User: What is the target?

Model: It is a MarR family transcriptional regulator from Cytophagia. The site combines helices rich in acidic residues with loops and strands that present aromatic and other nonpolar side chains.

User: Here is the target sequence: MSDEEFDVMDELYFVQPFDYLIEELEMTASELKEVLRGLLKRGWIKCFYNMNDEVFEDQLDFENAFQDYYYLATKTGLLAHNGR

And here is the starting antibody Fv: VH: QVQLVQSGAEVKKPGASVKVSCKASGYTFTNNFMNWVRQAPRQGLEWMGMIDPKYGGTRYAQKFKDRVTMTRDTSTSTVYMELSSLRSEDTAVYYCARLLYGSSKKEGDYWGQGTLVTVSS VL: DIVMTQTPLSLSVTPGQPASISCRSSESLDESDGNSFLYWYLHKPGQPPQLLIYLISNRYSGVPDRFSGSGSGTDFTLKISRVEAEDVGVYYCMQVVNMTITFGGGTKVEIK

A model of the two together, with the target as the first chain:
């Protein structure tokens, strides 16, 4: 887990919108997108339309909708985060 | 500096409704959830629910689900909690709070000053 | 629904002596579908609650190092190594599970 991946995972103990992550981590949208893509591919995060409605894999459009999603660490992702 | 400023104390009769406001300043209102927590006399803290001020979505504690409504006004950075069908056991101090969820050292835990609601005949 | 049970209900402590407060969850944090974590608050009358410990063991900004948190599974502990007069109040554990929040019943700490 890279330093950027670790910092993003630190913010995702609870569901958070993309704009929160930008503000908190002071990353560019391009940098954050790249980190989130990697975390999502590994199954370490999942996406929500809002705090109540998860985006499931058959509905997921990360490349076009990533700025509109909320993100949350998976149990697997937190185990990897804490093992670092 | 983050501030949460709540509306003043209220006295209500059983069966009425109360609407408490919480005006936020010093941070990006739409990026952070707002919670409502109450404490009745001689009782513990009790979470009532939360609102996502960006889209207005809510999540309520089961105990309050049928009586509570949380709303917000993004133009004034204000959240509202309305509790209906008031009973004497609803007498409490009601707090709004922006809670710390992650491990980020840049985030903070912020509470309003509290609003006393008294329900009496 | 998750129930958080705190023990003891109250403590009367001589200044300078240690105090220990336990919080037990009715369900293991490790077995929830979502992420679940434990926090400790101090609530003094006339003031809003104050965060002491977040994510089980991390001290919040400005909290003295005499406060420490620990635990896992269903059992969590807040320790105060030396109780001071300013530590008087009611202590609450708080759990976050699947974006739902539950407080413990509270532990009142008083000075003898």
């Amino acid at each position: 887990m890279s330093d950027e991946e670790f910092d993003v995972m630190d913010e995702l103990y609870f569901v958070q919108p993309f704009d929160y992550l930008i503000e908190e981590l002071e990353m560019t949208a391009s940098e954050l997108k790249e980190v989130l893509r990697g975390l999502l591919k590994r199954g370490w995060i999942k996406c929500f339309y809002n705090m109540n409605d998860e985006v499931f894999e058959d509905q997921l459009d990360f490349e076009n909708a990533f700025q509109d999603y909320y993100y949350l660490a998976t149990k697997t992702g937190l185990l990897a985060h804490n093992g670092r | 500096q983050v501030q949460l400023v709540q509306s003043g104390a209220e006295v209500k009769k059983p069966g009425a409704s109360v609407k408490v406001s919480c005006k936020a300043s010093g941070y990006t209102f739409t990026n952070n959830f707002m919670n409502w927590v109450r404490q009745a006399p001689r009782q513990g803290l009790e979470w009532m629910g939360m609102i996502d001020p960006k889209y207005g979505g809510t999540r309520y504690a089961q105990k309050f689900k049928d009586r509570v409504t949380m709303t917000r006004d993004t133009s004034t950075s204000t959240v509202y909690m309305e509790l209906s069908s008031l009973r004497s056991e609803d007498t409490a101090v009601y707090y709004c709070a922006r809670l710390l969820y992650g491990s980020s050292k840049k985030e903070g835990d912020y509470w309003g000053q509290g609003t006393l609601v008294t329900v009496s005949s | 629904d998750i129930v958080m049970t705190q023990t003891p209900l109250s403590l009367s402590v001589t200044p300078g002596q240690p105090a220990s407060i336990s919080c037990r969850s009715s369900e293991s944090l490790d077995e929830s579908d979502g992420n679940s974590f434990l926090y400790w608050y101090l609530h003094k009358p006339g003031q809003p609650p104050q965060l002491l410990i977040y994510l089980i063991s991390n001290r919040y900004s400005g909290v003295p190092d005499r406060f420490s948190g620990s635990g896992s599974g269903t059992d969590f502990t807040l320790k105060i190594s030396r109780v001071e007069a300013e530590d008087v109040g009611v202590y609450y554990c708080m759990q976050v599970v699947n974006m739902t929040i539950t407080f413990g019943g509270g532990t009142k700490v008083e000075i003898k």

How should I read the comparisons?

Model: All structures and outcomes here are computed predictions, with no binding measurements behind them. Numbering is sequential along each chain. Each trial is compared with the parent sequence, the best design up to that point.

User: What happens with heavy-chain p.Asn31Ser and p.Ser103Asp together?

Model: Asn31, in CDR-H1, hydrogen-bonds to target Glu23 and the Asp19 backbone and rests against Tyr20. Ser103, in CDR-H3, hydrogen-bonds to target Asp10. The pair gives a large predicted loss and is dropped. Those bonds vanish, leaving Ser31 grazing target Tyr20 and Asp103 grazing target Tyr13. An added carboxylate may be repelled by this acidic surface, but neither edit is tested separately.

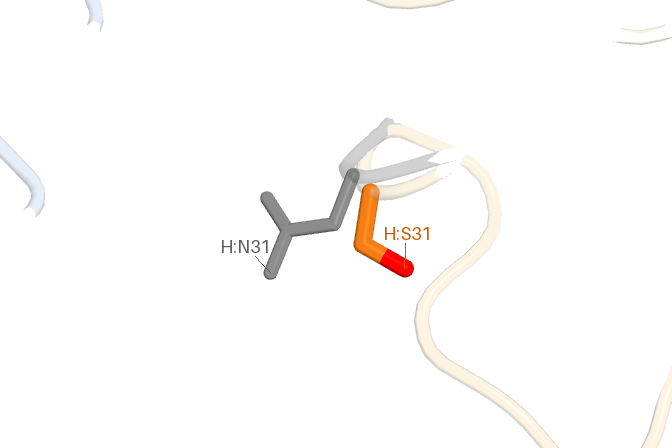
Heavy-chain p.Asn31Ser, with the old binder overlaid on the new pose, shows the old side chain in gray and the new in orange, while target residues, blue in close-ups, are too distant to draw. Only one of the repeated predictions is pictured each time, with dashes for its possible hydrogen bonds; the description keeps to bonds found in a majority of the models.

User: And heavy-chain p.Glu107Ser?

Model: Glu107, in CDR-H3, lies against target Tyr20, and its backbone bonds to target Glu24. Serine is predicted to be advantageous and enters the parent sequence. It keeps the backbone bond and adds hydrogen bonds to both residues, though heavy-chain Tyr55 leaves target Tyr70. A small neutral hydroxyl probably suits this acidic neighborhood better than another negative charge.

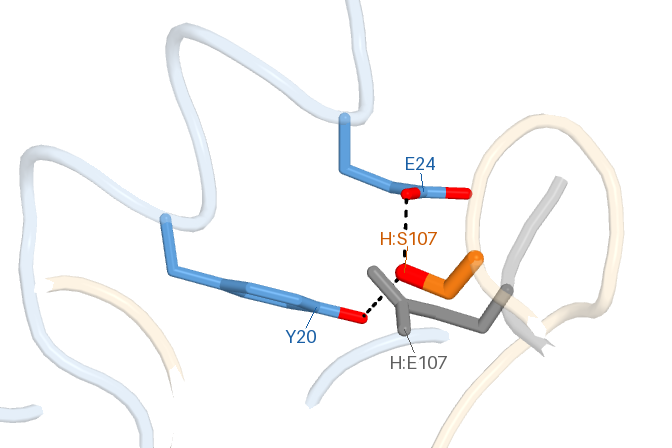
Heavy-chain p.Glu107Ser is shown with target Tyr20 and Glu24.

User: What about light-chain p.Met99Thr?

Model: Met99, in CDR-L3, touches target Phe14, Val15, Phe48 and Met51. The variant ranks about the same, so methionine stays. Threonine reaches only Phe14, suggesting that the wider nonpolar contact adds little.

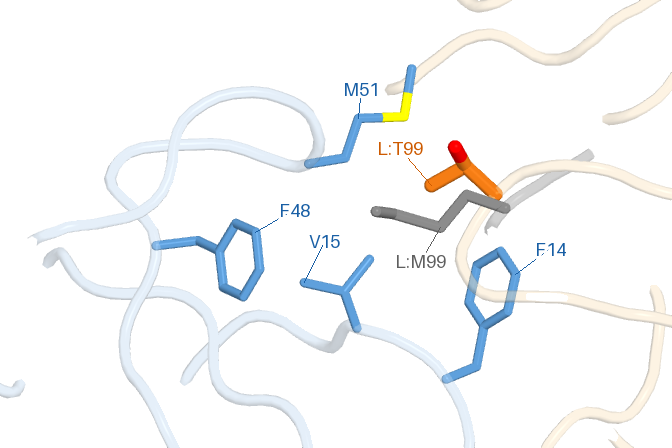
Light-chain p.Met99Thr is shown with target Phe14, Val15, Phe48 and Met51.

User: How do heavy-chain p.Asp52Ser and p.Gly102Ser fare?

Model: Asp52, in CDR-H2, sits against target Met51 and Tyr70 and hydrogen-bonds to the latter. Gly102, in CDR-H3, skims target Asp10 and Glu11. This design ranks far worse, and neither edit is kept. Ser52 still bonds to Tyr70 but loses the packing, Ser102 bonds to Glu11, and heavy-chain Tyr55 loses target Asn50. Either the lost packing or a less flexible CDR-H3 could be responsible.

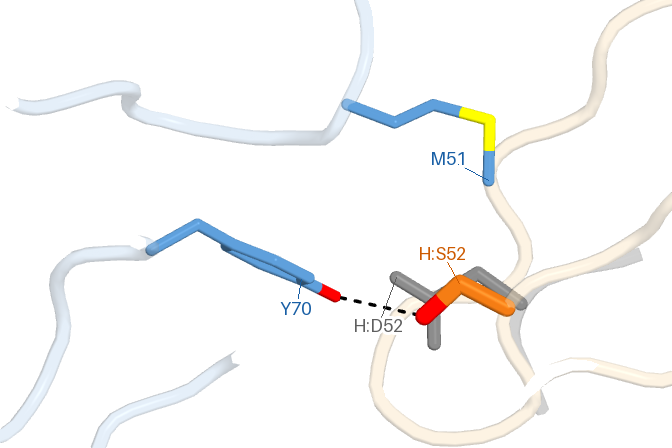
Heavy-chain p.Asp52Ser is shown with target Met51 and Tyr70.

User: What does heavy-chain p.Phe33Tyr do?

Model: Phe33, in CDR-H1, nestles among target Phe14, Val15, Met51 and Tyr70. Tyrosine is predicted to be tolerated, without displacing the parent sequence. It bonds to the Val15 backbone, but the Tyr70 contact goes, as do some light-chain contacts with target Lys75 and Leu78. These changes may cancel.

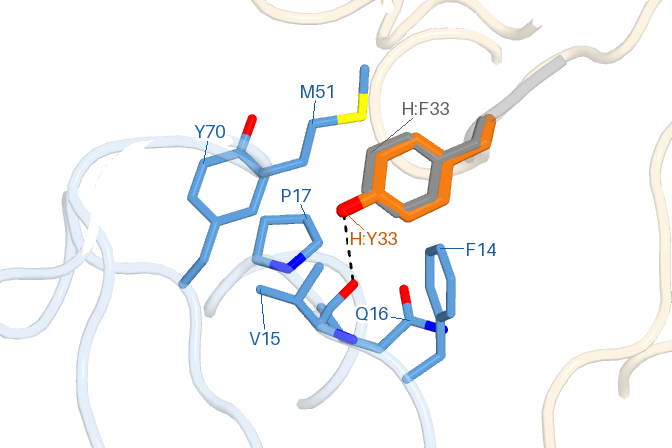
Heavy-chain p.Phe33Tyr appears among target residues including Phe14, Val15, Met51 and Tyr70.

User: And heavy-chain p.Thr58Met?

Model: Thr58, in CDR-H2, bonds through its backbone to target Asn52. There is no clear predicted gain or loss, so threonine remains. Methionine only brushes target Met51 and Asn52, which suggests that the bond is dispensable.

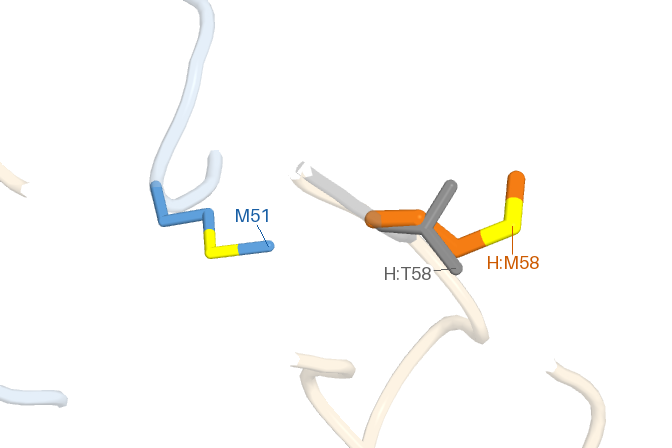
Heavy-chain p.Thr58Met is shown with target Met51.

User: What about heavy-chain p.Tyr55Asn?

Model: Tyr55, in CDR-H2, currently leans on target Asn50 and hydrogen-bonds to it and Asn52. The variant is predicted to bind better and becomes the parent sequence. Asn55 bonds to target Tyr70 instead, joining heavy-chain Asp52 there. A compact amide may fit beside that tyrosine more comfortably than a bulky ring.

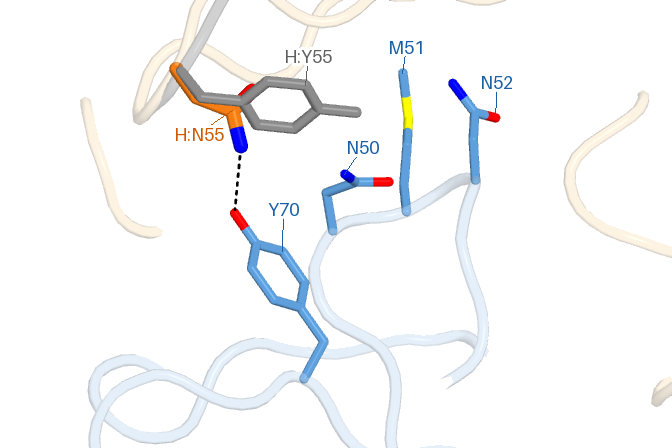
Heavy-chain p.Tyr55Asn is shown with target Asn50, Met51, Asn52 and Tyr70.

User: How does heavy-chain p.Phe33Tyr behave in this background?

Model: Phe33 still touches target Phe14, Val15, Met51 and Tyr70. The ranking is again essentially unchanged, and phenylalanine stays. Tyrosine trades packing against Val15 and Tyr70 for a bond to the Val15 backbone, apparently an even exchange.

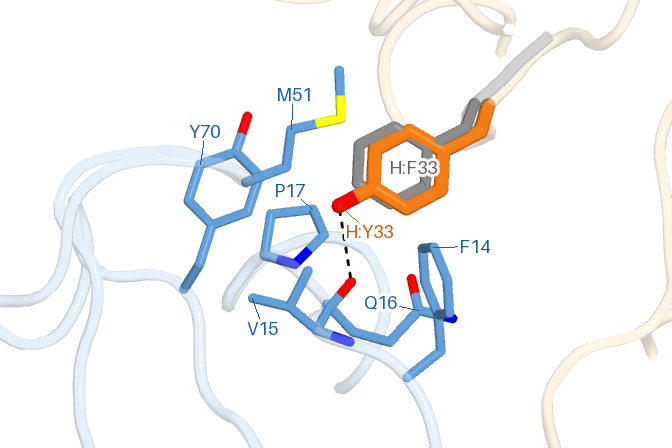
Heavy-chain p.Phe33Tyr appears with target neighbors including Phe14, Val15, Met51 and Tyr70.

User: What follows from heavy-chain p.Asp52Glu with p.Lys106Asn?

Model: Asp52 contacts target Met51 and Tyr70. Lys106, in CDR-H3, forms a salt bridge with target Glu26 and bonds to Glu23 and Glu24. The combination is predicted to be highly damaging and is discarded. Glu52 keeps its partners and adds a bond to the Met51 backbone, but heavy-chain Asn55 loses its Tyr70 bond. Asn106 bonds only to the Glu24 backbone. The cost may come from the missing positive charge, the longer acid disturbing its neighbors, or both.

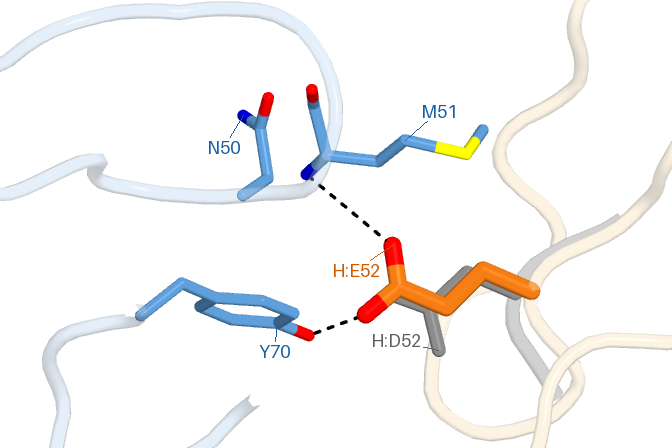
Heavy-chain p.Asp52Glu is shown with target Asn50, Met51 and Tyr70.

User: And heavy-chain p.Lys105Arg?

Model: Lys105, in CDR-H3, makes a salt bridge with target Asp7. Arginine ranks level with it and is not adopted. The bridge persists, so either cation seems to serve.

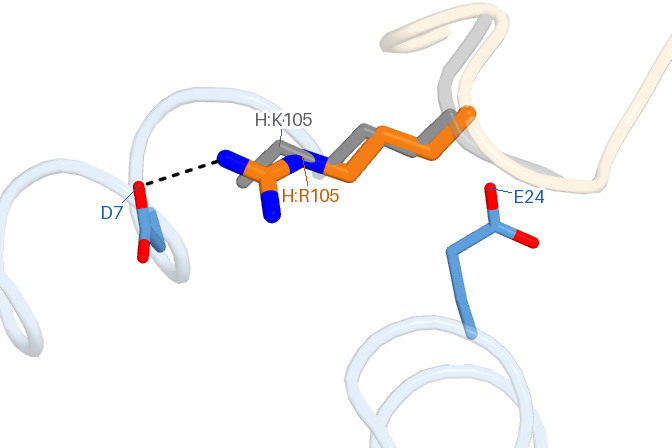
Heavy-chain p.Lys105Arg is shown with target Asp7 and Glu24.

User: What about heavy-chain p.Ser103Phe with light-chain p.Val97Gly?

Model: Ser103 touches target Asp10, pairs with it backbone to backbone, and bonds to Glu11. Val97, in CDR-L3, has no stable target contact. Together the edits bring a predicted gain, and both join the parent sequence. Phe103 keeps the backbone pairing, gives up the Glu11 bond and lies against target Tyr13, while Gly97 grazes target Phe14. Heavy-chain Arg59 gains target Met51, and light-chain Met99 leaves target Phe14 and Val15. The new aromatic contact plausibly helps, but the credit cannot be assigned to either edit.

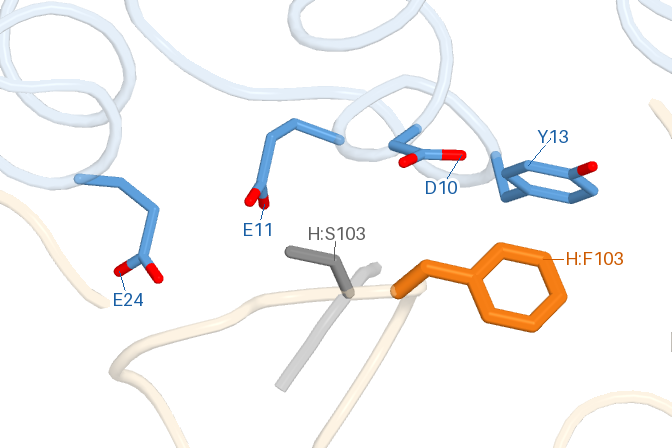
Heavy-chain p.Ser103Phe is shown with target Asp10, Glu11, Tyr13 and Glu24.

User: How do heavy-chain p.Asn31Ile and p.Asp52Val fare?

Model: Asn31 hydrogen-bonds to target Asp19 and Glu23, and Asp52 to target Tyr70. The design is predicted to bind far worse, so the parent sequence stands. Ile31 packs against target Asp19, Tyr20 and Glu23 without bonding, and Val52 retains only target Met51. Nonpolar side chains probably leave polar partners unsatisfied at one or both positions.

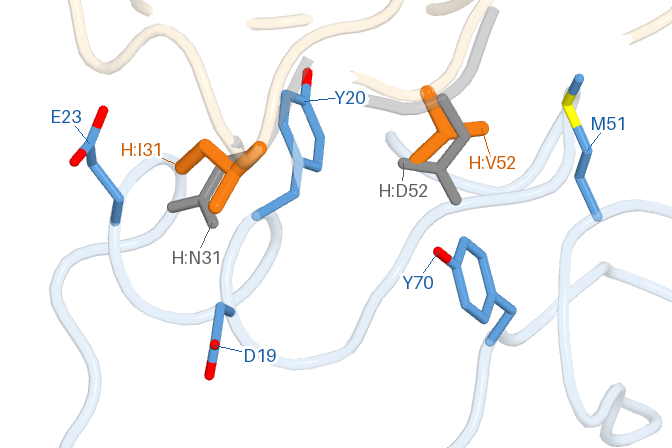
Heavy-chain p.Asn31Ile and p.Asp52Val are shown with target Asp19, Tyr20, Glu23, Met51 and Tyr70.

User: And heavy-chain p.Phe33Met?

Model: The ring spans target Phe14, Val15, Met51 and Tyr70. Methionine is predicted to be tolerated but is not carried forward. It touches only Met51 and Tyr70, so an aromatic ring appears optional here.

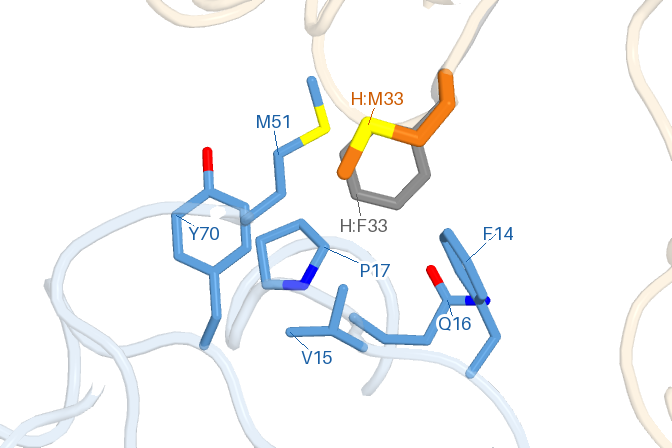
Heavy-chain p.Phe33Met appears among target residues including Phe14, Val15, Met51 and Tyr70.

User: What does heavy-chain p.Asn31Leu do?

Model: Asn31 still bonds to target Asp19 and Glu23 and touches Tyr20. Leucine ranks about equally, and asparagine stays. Like isoleucine, it packs against these residues without hydrogen bonds. That points toward p.Asp52Val as the source of the earlier loss, although isoleucine branches differently and could carry its own cost.

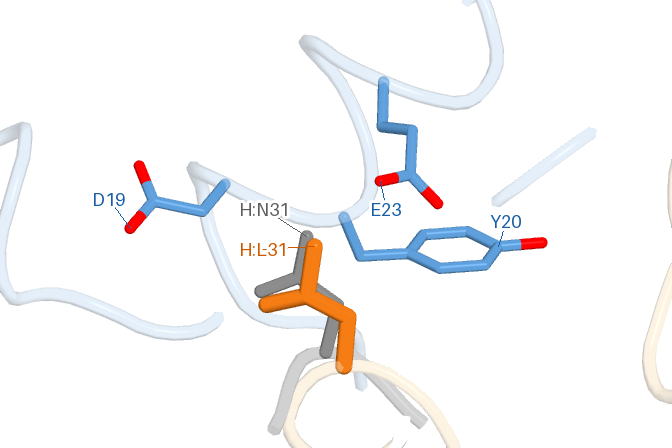
Heavy-chain p.Asn31Leu is shown with target Asp19, Tyr20 and Glu23.

User: What about heavy-chain p.Ile51Phe?

Model: Ile51, in CDR-H2, hardly reaches target Met51. The edit is predicted to be neutral and is left out. Phenylalanine makes equally faint contact, so its extra bulk probably offers the target nothing.

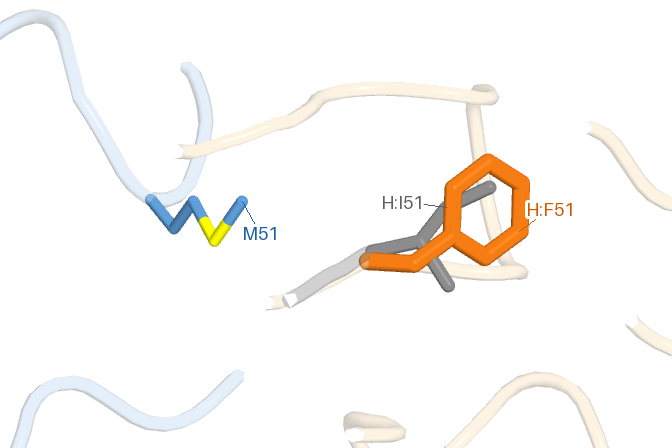
Heavy-chain p.Ile51Phe is shown with target Met51.

User: And light-chain p.Glu31Asn?

Model: Glu31, in CDR-L1, has only a glancing contact with target Lys75. Predicted binding holds steady, and the parent sequence is retained. Asparagine has no lasting contact, suggesting that these opposite charges contribute little.

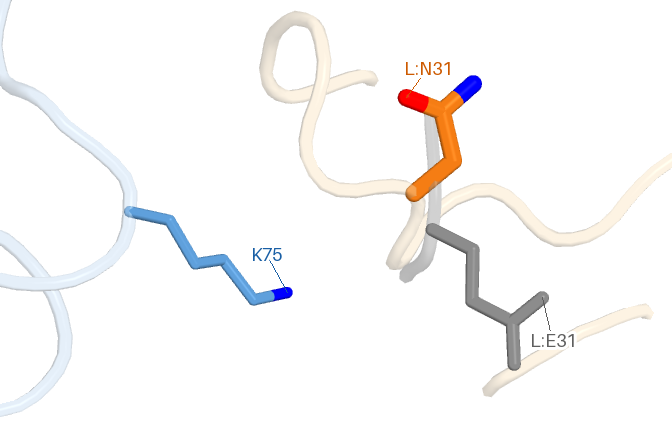
Light-chain p.Glu31Asn is shown with target Lys75.

User: How does heavy-chain p.Lys54Met compare?

Model: Lys54, in CDR-H2, touches target Pro17 and forms a salt bridge with Asp19. The two designs rank alike, so lysine remains. Methionine rests against target Pro17 and Tyr70, and the light-chain backbone gains bonds to target Lys75, perhaps offsetting the lost bridge.

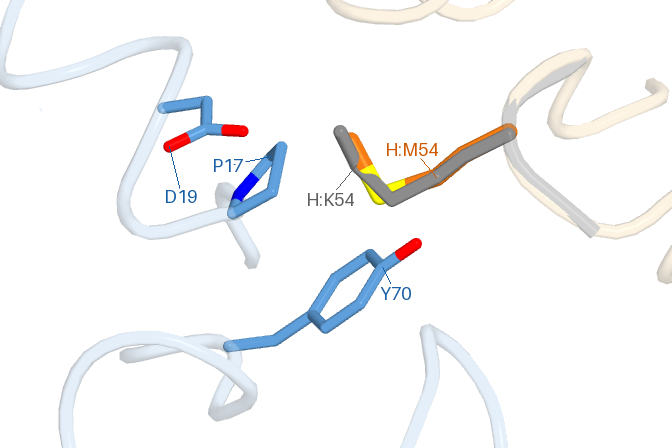
Heavy-chain p.Lys54Met is shown with target Pro17, Asp19 and Tyr70.

User: And heavy-chain p.Lys105Asn?

Model: Lys105 pairs with target Asp7, and its backbone bonds to target Glu24. Asparagine is predicted to be tolerated but is not taken up. It loses steady contact with the target, while the backbones of heavy-chain Phe103 and Ser104 gain bonds to target Glu11. The loop may compensate by settling differently.

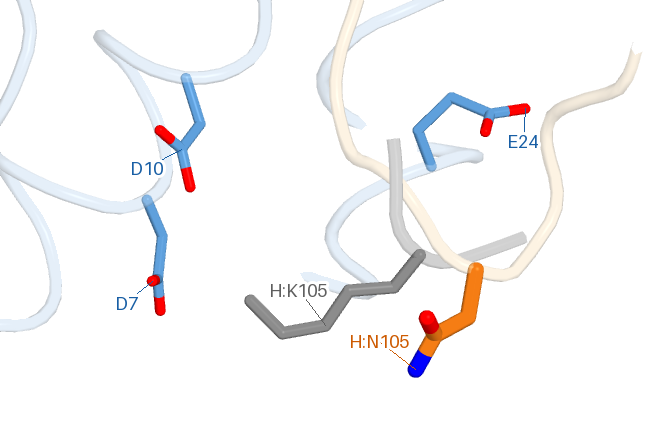
Heavy-chain p.Lys105Asn is shown with target Asp7, Asp10 and Glu24.

User: Which design ranks best overall?

Model: The one carrying heavy-chain p.Tyr55Asn, p.Ser103Phe and p.Glu107Ser with light-chain p.Val97Gly. It ranks far better than the start, and its interface is predicted with confidence.

Its sequence is: VH: QVQLVQSGAEVKKPGASVKVSCKASGYTFTNNFMNWVRQAPRQGLEWMGMIDPKNGGTRYAQKFKDRVTMTRDTSTSTVYMELSSLRSEDTAVYYCARLLYGFSKKSGDYWGQGTLVTVSS VL: DIVMTQTPLSLSVTPGQPASISCRSSESLDESDGNSFLYWYLHKPGQPPQLLIYLISNRYSGVPDRFSGSGSGTDFTLKISRVEAEDVGVYYCMQVGNMTITFGGGTKVEIK

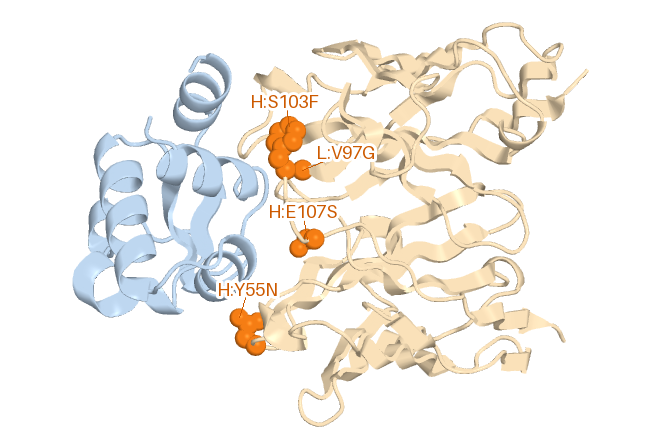
The whole final complex shows the target in pale blue, the binder in pale orange and the side chains that differ from the start as orange spheres.

User: What does this target want from a binder?

Model: Along the acidic helices, the predictions favor a CDR-H3 that presents neutral or positive side chains. Heavy-chain Ser107, small and polar beside target Glu24, has direct support. Heavy-chain Phe103 against target Tyr13, accompanied by light-chain Gly97, and heavy-chain Lys106 against target Glu26 are supported only by paired edits.

At target Tyr70, they favor short hydrogen-bonding side chains, namely heavy-chain Asp52 and Asn55. The nonpolar patch around target Phe14 and Met51 is covered by heavy-chain Phe33, Met50 and Tyr101 and light-chain Val96, with tyrosine or methionine also accepted at heavy-chain position 33. Light-chain Phe37 and Leu55 cover target Tyr13, though neither is varied.

The predictions argue against acids at heavy-chain positions 103 and 107 and for caution in replacing heavy-chain Asp52, since every design that changes it ranks far worse, albeit always alongside another edit. By contrast, the hydrogen bonds of heavy-chain Asn31 and the salt bridges of heavy-chain Lys54 and Lys105 can each be given up at little predicted cost.